The starting design was a 64-residue minibinder with three helices. It laid helices 1 and 3 against a mostly helical surface of its target, a RelE/StbE family mRNA interferase toxin from a type II toxin-antitoxin system of Cysteiniphilum.

Target sequence: MRYIIELTPSVQKQIKVLPKQVVLKLRTWVMQVESLGMRRVMQIKGYHDEPLQGNRKGQRSIRLNKAYRAFYRKLPNGEVEVIEVFEINKHKY

Starting binder sequence: SEEDKEEIEIALDILKELAGDNYPAFLKYAKKYIKENLSGNSAESIVKMLIMAYIKFIKKLESQ

Backbone model:
Amino acid sequence: MRYIIELTPSVQKQIKVLPKQVVLKLRTWVMQVESLGMRRVMQIKGYHDEPLQGNRKGQRSIRLNKAYRAFYRKLPNGEVEVIEVFEINKHKY
Amino acid sequence: SEEDKEEIEIALDILKELAGDNYPAFLKYAKKYIKENLSGNSAESIVKMLIMAYIKFIKKLESQ
């Protein structure tokens, strides 16, 4: 199964101003998904990959560090699995 | 440069978090992989090779 990771224009803009560690962890995740596939990367505990519920059902998040999460979803597409990263948010813990 | 060293250190910290208990074995694998495959000496090249080494390391673990 081949995966393409797409970043929305909003996320592309955010990457220019996010902390370097956040950007590097997202880059790591992207390279891993494209090389290992989503099923395998979802098992990597350090990402804390979780499905979202309620009005965000069908979306998933990964933890980039203690402050930031990236949100993604699978886009309906033909021969290739397209994964859209559409939101990066700072969250409270 | 100092900025280049920081970027490499950040990458290693990320991979340490992801590898967990496997980090010492990963480092051993990564040193060999980078020695055999690195074609540049920029921080970006080294960081890319570290990420690739980790991907290959995971695939190796799955094949055992």
């Amino acid at each position: 199964m081949r995966y393409i990771i797409e970043l929305t224009p909003s996320v592309q803009k955010q990457i220019k101003v996010l902390p370097k560690q956040v950007v590097l962890k997202l880059r790591t995740w992207v390279m891993q998904v494209e090389s290992l596939g989503m099923r395998r990367v979802m098992q990597i505990k350090g990402y804390h990959d979780e499905p979202l519920q309620g009005n965000r059902k069908g979306q998933r998040s990964i933890r980039l560090n203690k402050a930031y999460r990236a949100f993604y979803r699978k886009l309906p597409n033909g021969e290739v699995e397209v994964i859209e990263v559409f939101e990066i948010n700072k969250h409270k813990y | 440069s100092e900025e280049d060293k920081e970027e490499i250190e950040i990458a290693l910290d990320i991979l340490k978090e992801l590898a967990g208990d496997n980090y010492p074995a990963f480092l051993k694998y990564a040193k060999k992989y980078i020695k055999e495959n690195l074609s540049g000496n920029s921080a970006e090249s080294i960081v890319k090779m570290l990420i690739m080494a980790y991907i290959k390391f995971i695939k190796k673990l799955e094949s055992q």

On binder helix 1, Ile10 and Ile14 rested against target Gln21 and Leu24, Glu17 paired with target Lys25, and Leu18 reached target Ile44, Gly46 and Tyr47. Binder helix 3 covered the target from Thr28 to Leu36 with largely nonpolar side chains, and its Glu62 formed a salt bridge with target Arg40. All structures and outcomes described here were computed, not measured.

## Trial 1: L15F

The mutation L15F enlarged a helix 1 leucine that only grazed target Thr28. Carrying it, the binder was predicted to bind far more weakly than the starting design, which remained the current lead. Phe15 made fuller contact with target Thr28, but binder Met52 lost touch with target Met31. The ring may have wedged helix 3 slightly away from the target.

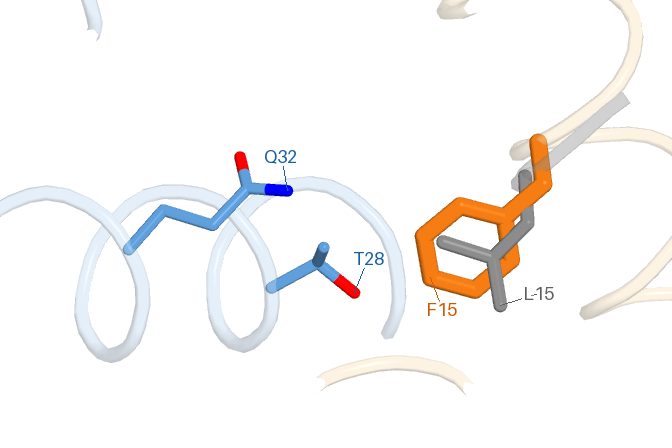
L15F near target Thr28 and Gln32, with the old side chain gray, the new one orange and target residues blue. Throughout, dashed lines are the polar contacts of just the one model drawn; some don't hold up in repeat predictions, and the text doesn't count them.

## Trial 2: I55F, I58V, K59F, E62Q

Four mutations altered helix 3. Binder Ile55 had touched target Met31, Gln32, Ser35 and Leu36, Ile58 and Lys59 had met target Leu36, and Glu62 had paired with target Arg40. The variant showed far poorer predicted binding and could not be placed reliably on the target. Crowding by two new rings and loss of the acidic charge were both plausible causes.

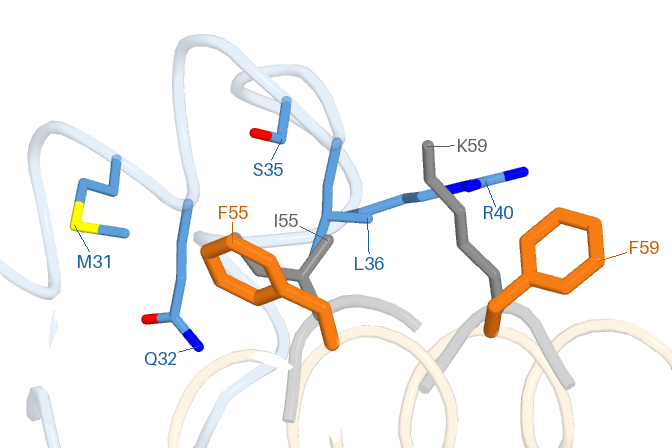
I55F and K59F beside target Met31, Gln32, Ser35, Leu36 and Arg40.

## Trial 3: A11G, E44Q, Y54I, E62D

Binder Ala11 and Glu44 had brushed target Leu24 and Arg27, respectively, while Tyr54 lay against target Gln32 and Glu62 paired with target Arg40. With all four replaced, the binder was expected to fall far short of the current lead. No dependable binding arrangement emerged. Glycine may have loosened helix 1, or the shorter aspartate may have reached the arginine poorly.

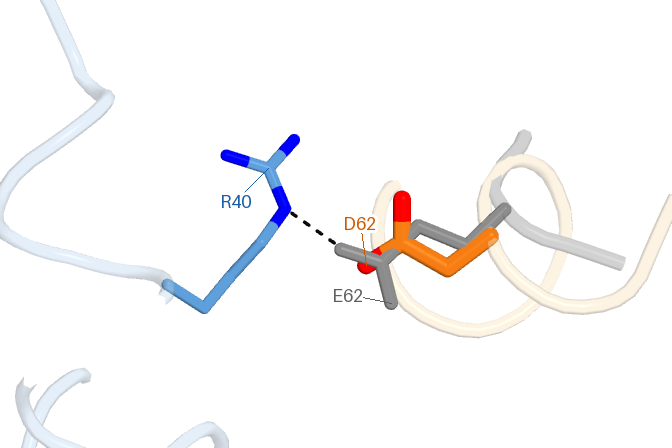
E62D beside target Arg40.

## Trial 4: I55L

I55L moved the branch point of the side chain lying among target Met31, Gln32, Ser35 and Leu36. Carrying leucine, the binder formed a far weaker modelled interaction than the current lead, and its position on the target was uncertain. Since the two residues are alike in volume and hydrophobicity, the site probably depended on shape.

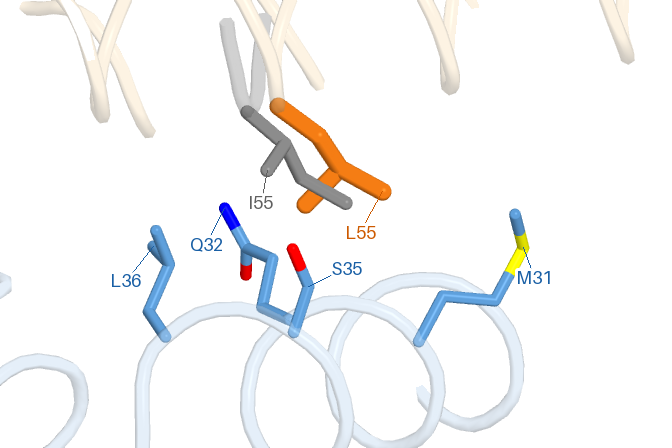
I55L among target Met31, Gln32, Ser35 and Leu36.

## Trial 5: E7V, I14W, Y54T, K59L

Before these mutations, binder Glu7 had skimmed target Leu24, and Ile14 had sat against target Gln21, Leu24 and Lys25. Binder Tyr54 and Lys59 had touched target Gln32 and Leu36, respectively. The variant showed much poorer computed binding, with no trustworthy model of the complex. Tryptophan may have been too bulky for position 14, although the other changes could have contributed.

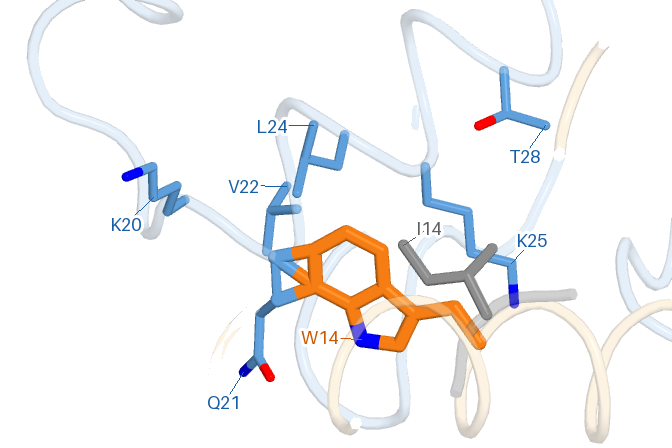
I14W near target Gln21, Leu24, Lys25 and Thr28.

## Trial 6: L18V

L18V shortened the binder side chain that reached target Ile44, Gly46 and Tyr47. With valine there, the binder was predicted to underperform the current lead by a wide margin, and its placement was unresolved. Valine probably lacked the necessary reach, and its branching next to the backbone is also less favorable in a helix.

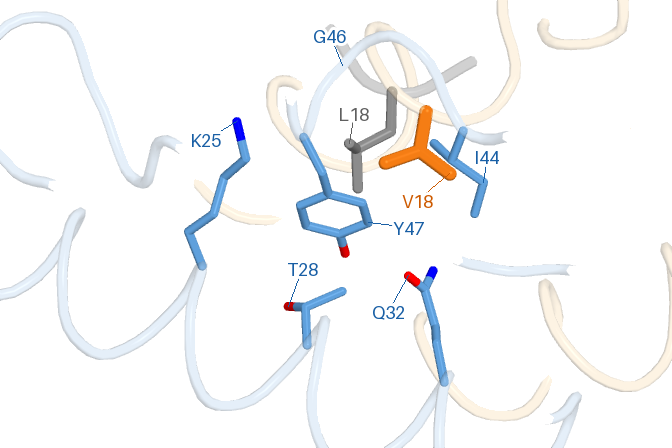
L18V near target Gln32, Ile44, Gly46 and Tyr47.

## Trial 7: E7D

E7D shortened an acidic binder residue that lay just within reach of target Leu24. Carrying it, the binder roughly matched the current lead in predicted binding, and the mutation was not kept. Asp7 formed a salt bridge with target Lys20, while target Leu24 gained contact with binder Val47 and lost it with binder Ile10. These changes may have offset one another.

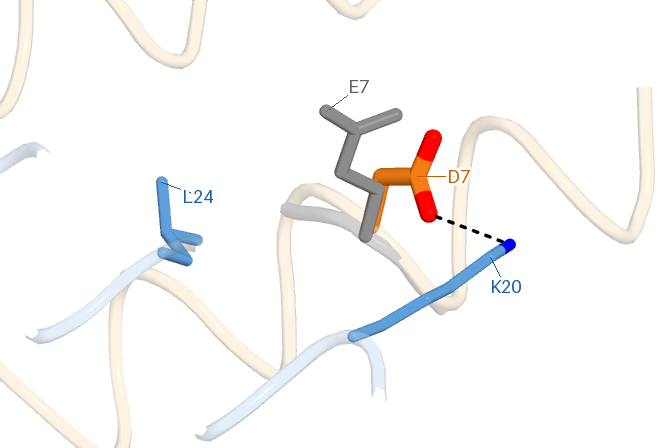
E7D beside target Lys20 and Leu24.

## Trial 8: E7R, E44D, I55S, I58A

Binder Glu7 and Glu44 had made only light contact with target Leu24 and Arg27, respectively. Binder Ile55 had spanned the target patch from Met31 to Leu36, with Ile58 also touching that leucine. The variant showed far poorer predicted binding and had no reliable bound structure. Trimming both isoleucines probably removed important nonpolar surface, and Arg7 may have repelled target Lys20.

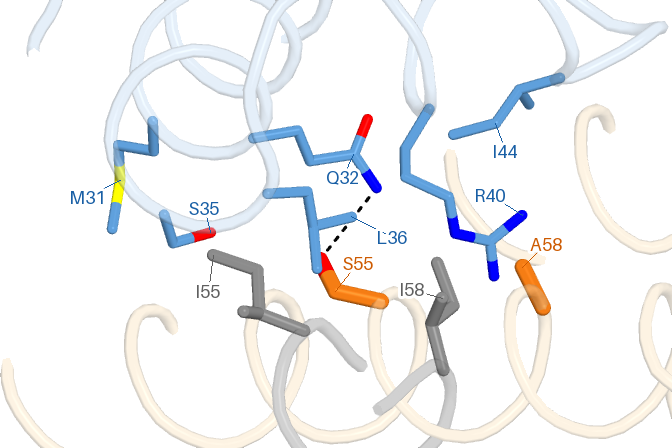
I55S and I58A near target Met31, Gln32, Ser35 and Leu36.

## Trial 9: I34F

I34F changed a residue on binder helix 2 that had no consistent contact with the target. With it included, the binder was expected to track the current lead closely, and the lead stood. Phe34 likewise found no lasting partner on the target, which probably explained the neutral result, although binder Tyr54 lost its contact with target Gln32.

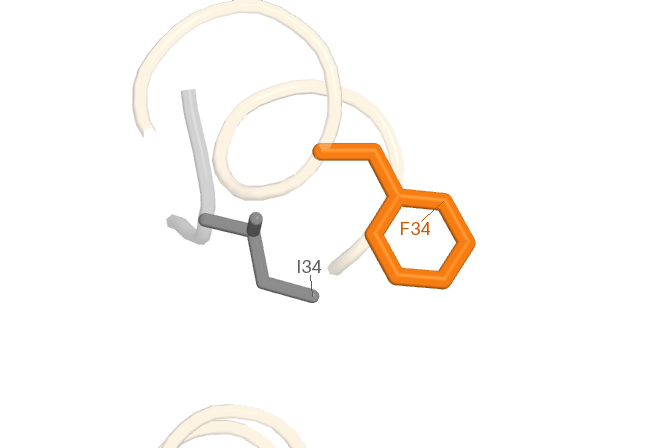
I34F, with the old binder laid onto the new pose and no target residue close enough to draw.

## Trial 10: Y54F

Y54F removed the hydroxyl from the binder ring resting on target Gln32. Carrying this mutation, the binder formed a stronger predicted interaction and became the current lead. Phe54 kept the contact with target Gln32, and binder Val47 settled against target Leu24. The hydroxyl may have been costly to bury, or its removal may have let the helices seat better; the contacts did not decide the matter.

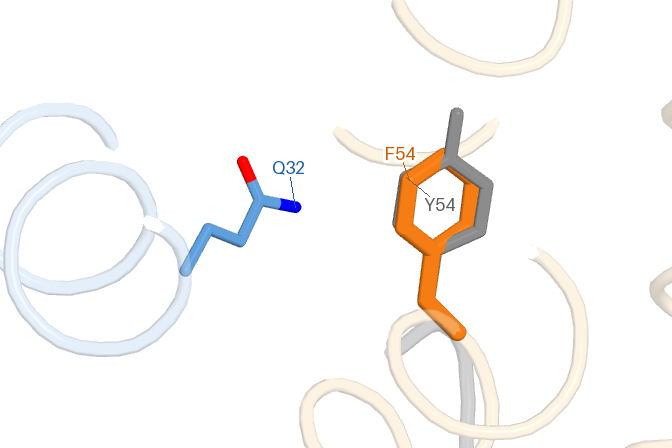
Y54F beside target Gln32.

## Trial 11: L18Q

L18Q put a polar amide in place of the leucine touching target Ile44, Gly46 and Tyr47. The variant showed better predicted binding and became the current lead, retaining Y54F. Gln18 stayed against target Ile44 and Tyr47 and formed hydrogen bonds to target Gln32 and Tyr47. Binder Lys59 also gained a hydrogen bond to the backbone of target Ser35.

Meanwhile, binder Ile14, Phe54 and Ile58 drew back from target Gln21, Gln32 and Leu36, respectively. The new bonds apparently outweighed these losses. Unlike valine, glutamine offered both length and a polar tip, which seemed to suit this partly polar site.

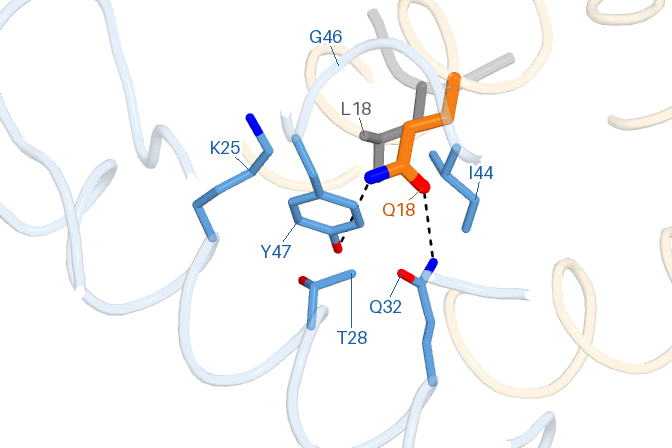
L18Q among target Gln32, Ile44, Gly46 and Tyr47.

## Trial 12: A11V

A11V enlarged a binder alanine that scarcely reached target Leu24. With valine included, predicted binding stayed close to that of the current lead, which was retained. Val11 fitted against target Leu24, binder Glu7 met target Lys20 and Leu24, and binder Ile10 reached target Lys20. Why the added contacts brought no clear benefit was not evident.

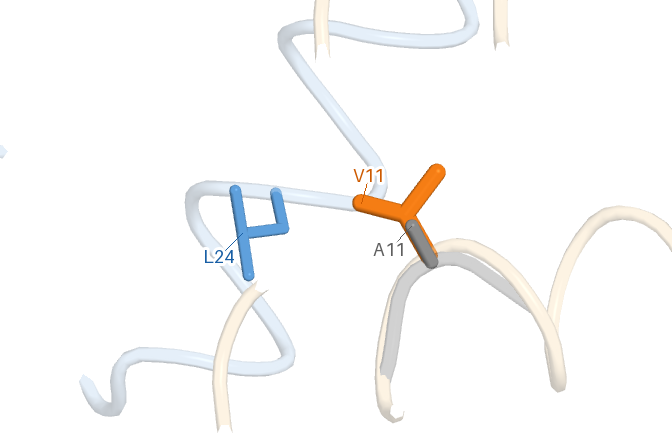
A11V beside target Leu24.

## Trial 13: E2K, A11V, E44D, V47I

In the current lead, Glu2 and Glu44 had no persistent target contacts, and Ala11 and Val47 only brushed target Leu24. Carrying all four mutations, the binder formed a stronger modelled interaction and became the current lead. Asp44 made a salt bridge with target Arg27, Val11 rested on target Leu24, and Ile47 lightly touched both. Lys2 found no steady partner. Binder Glu7 now lay against target Lys20 and Leu24 and paired with the lysine, while binder Lys59 lost its hydrogen bond to target Ser35.

The added charge pairs plausibly suited this basic part of the target. A11V alone had been neutral, so the gain seemed to require at least one of the other mutations, none of which was tested singly.

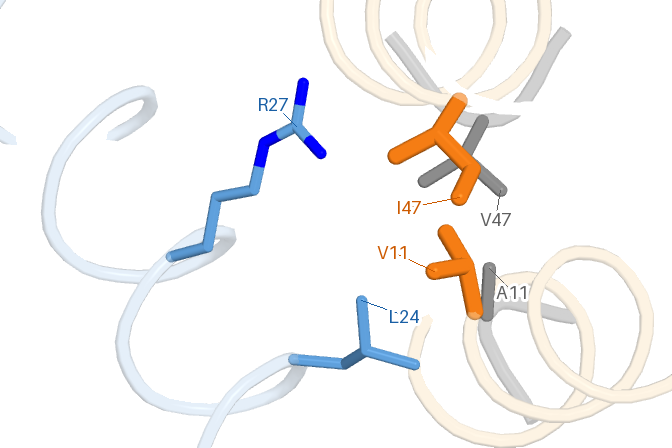
V47I and A11V near target Leu24 and Arg27.

## Trial 14: I55L

I55L was now made in the current lead, where Ile55 touched target Gln32, Ser35 and Leu36. The variant showed far poorer predicted binding and was dropped. Leu55 touched the same target residues, so the contacts alone did not explain the loss. Together with trial 4, this suggested that the precise fit of isoleucine mattered in both backgrounds.

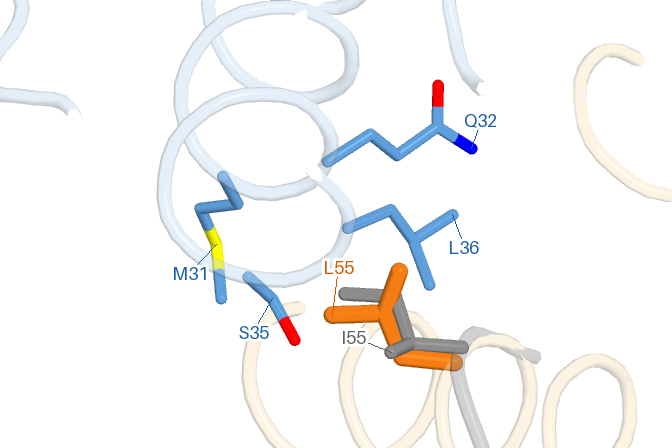
I55L beside target Met31, Gln32, Ser35 and Leu36.

## Trial 15: E7F, I10F, I14R, F54Y

Binder Glu7, Ile10 and Ile14 had together covered target Lys20, Gln21, Leu24 and Lys25, while Phe54 grazed target Gln32. With these four replaced, the binder was expected to trail far behind the current lead, and no reliable complex was obtained. The new rings may have crowded helix 1 against the target. Removing an acid and adding an arginine near the target lysines may also have worsened the charge match.

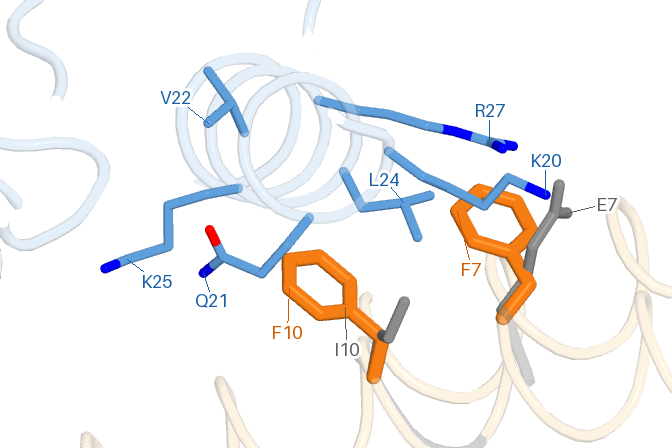
I10F and E7F near target Lys20, Gln21 and Leu24, with the variant laid onto the earlier design's pose.

## Trial 16: I10V, D44E, F54M, E62P

Binder Ile10 had touched target Lys20, Gln21 and Leu24, and Phe54 had skimmed target Gln32. Binder Asp44 and Glu62 had paired with target Arg27 and Arg40, respectively. Carrying the four mutations, the binder formed a weaker predicted interaction than the current lead.

Glu44 kept the salt bridge and Met54 the light contact, but Val10 no longer reached target Lys20, and Pro62 lost target Arg40. New contacts ran from binder Glu17 to target Gly46 and from binder Ile58 to target Leu36 and Arg40. Proline was a plausible cause, since it removed a charge pair and may have frayed the helix end, but its effect was not isolated.

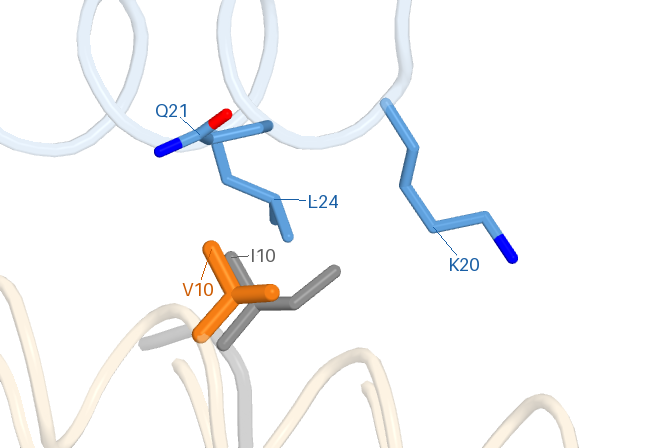
I10V beside target Lys20, Gln21 and Leu24.

## Trial 17: E3I, E7Q, I14K, E62R

Binder Glu3 and Glu7 had formed salt bridges with target Lys20, and Glu62 with target Arg40, while Ile14 lay against target Leu24 and Lys25. The variant showed far poorer computed binding than the current lead, and its binding geometry was uncertain. Losing three acids and adding two bases probably turned attraction into repulsion, and Lys14 may also have disrupted nonpolar packing.

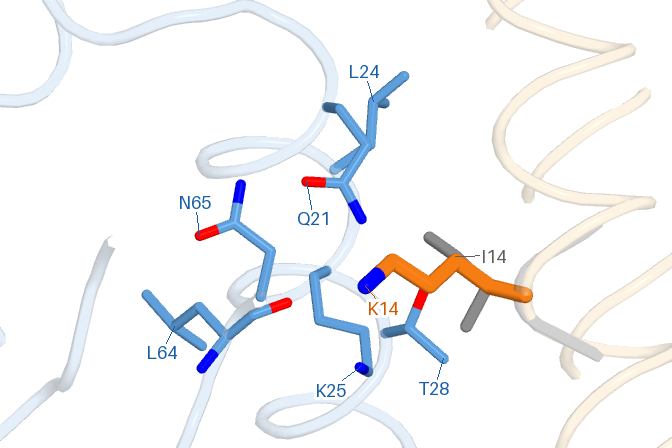
I14K near target Gln21, Leu24, Lys25 and Thr28, with the variant laid onto the earlier design's pose.

## The final design and its interface

The best design came from trial 13 and carried E2K, A11V, L18Q, E44D, V47I and Y54F. Its interface was modelled with confidence, and its predicted binding was far better than that of the starting design.

Final binder sequence: SKEDKEEIEIVLDILKEQAGDNYPAFLKYAKKYIKENLSGNSADSIIKMLIMAFIKFIKKLESQ

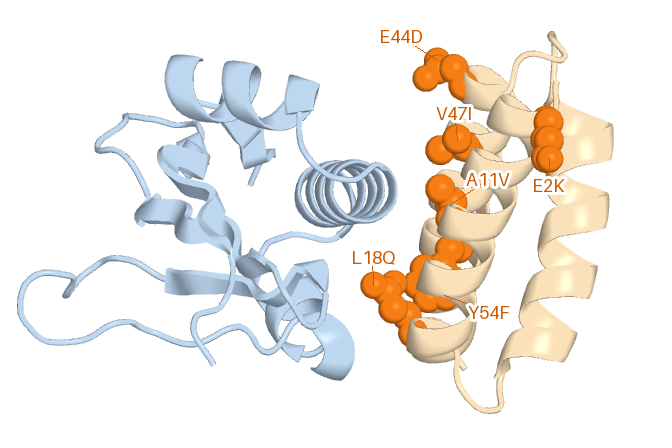
The whole final complex, with the target pale blue, the binder pale orange and side chains that differ from the start as orange spheres.

The predictions favored a closely fitted nonpolar core. Binder Ile10, Val11 and Ile14 gathered around target Leu24, Ile51 and Met52 met target Met31, and Ile55 lay against target Gln32, Ser35 and Leu36. Position 55 appeared to need isoleucine, with even leucine poorly tolerated. Single mutations also supported phenylalanine over tyrosine at binder position 54, and glutamine at position 18, where it could hydrogen-bond to target Gln32 and Tyr47.

Around that core, the favored design set acids against the target's bases: binder positions 3 and 7 against Lys20, 44 against Arg27, and 62 against Arg40. The predictions argued directly against phenylalanine at binder position 15 and valine at 18. Less certainly, because the mutations came in groups, they disfavored bulky or basic residues at 7, 10 and 14, and the removal of acids facing this positively charged surface.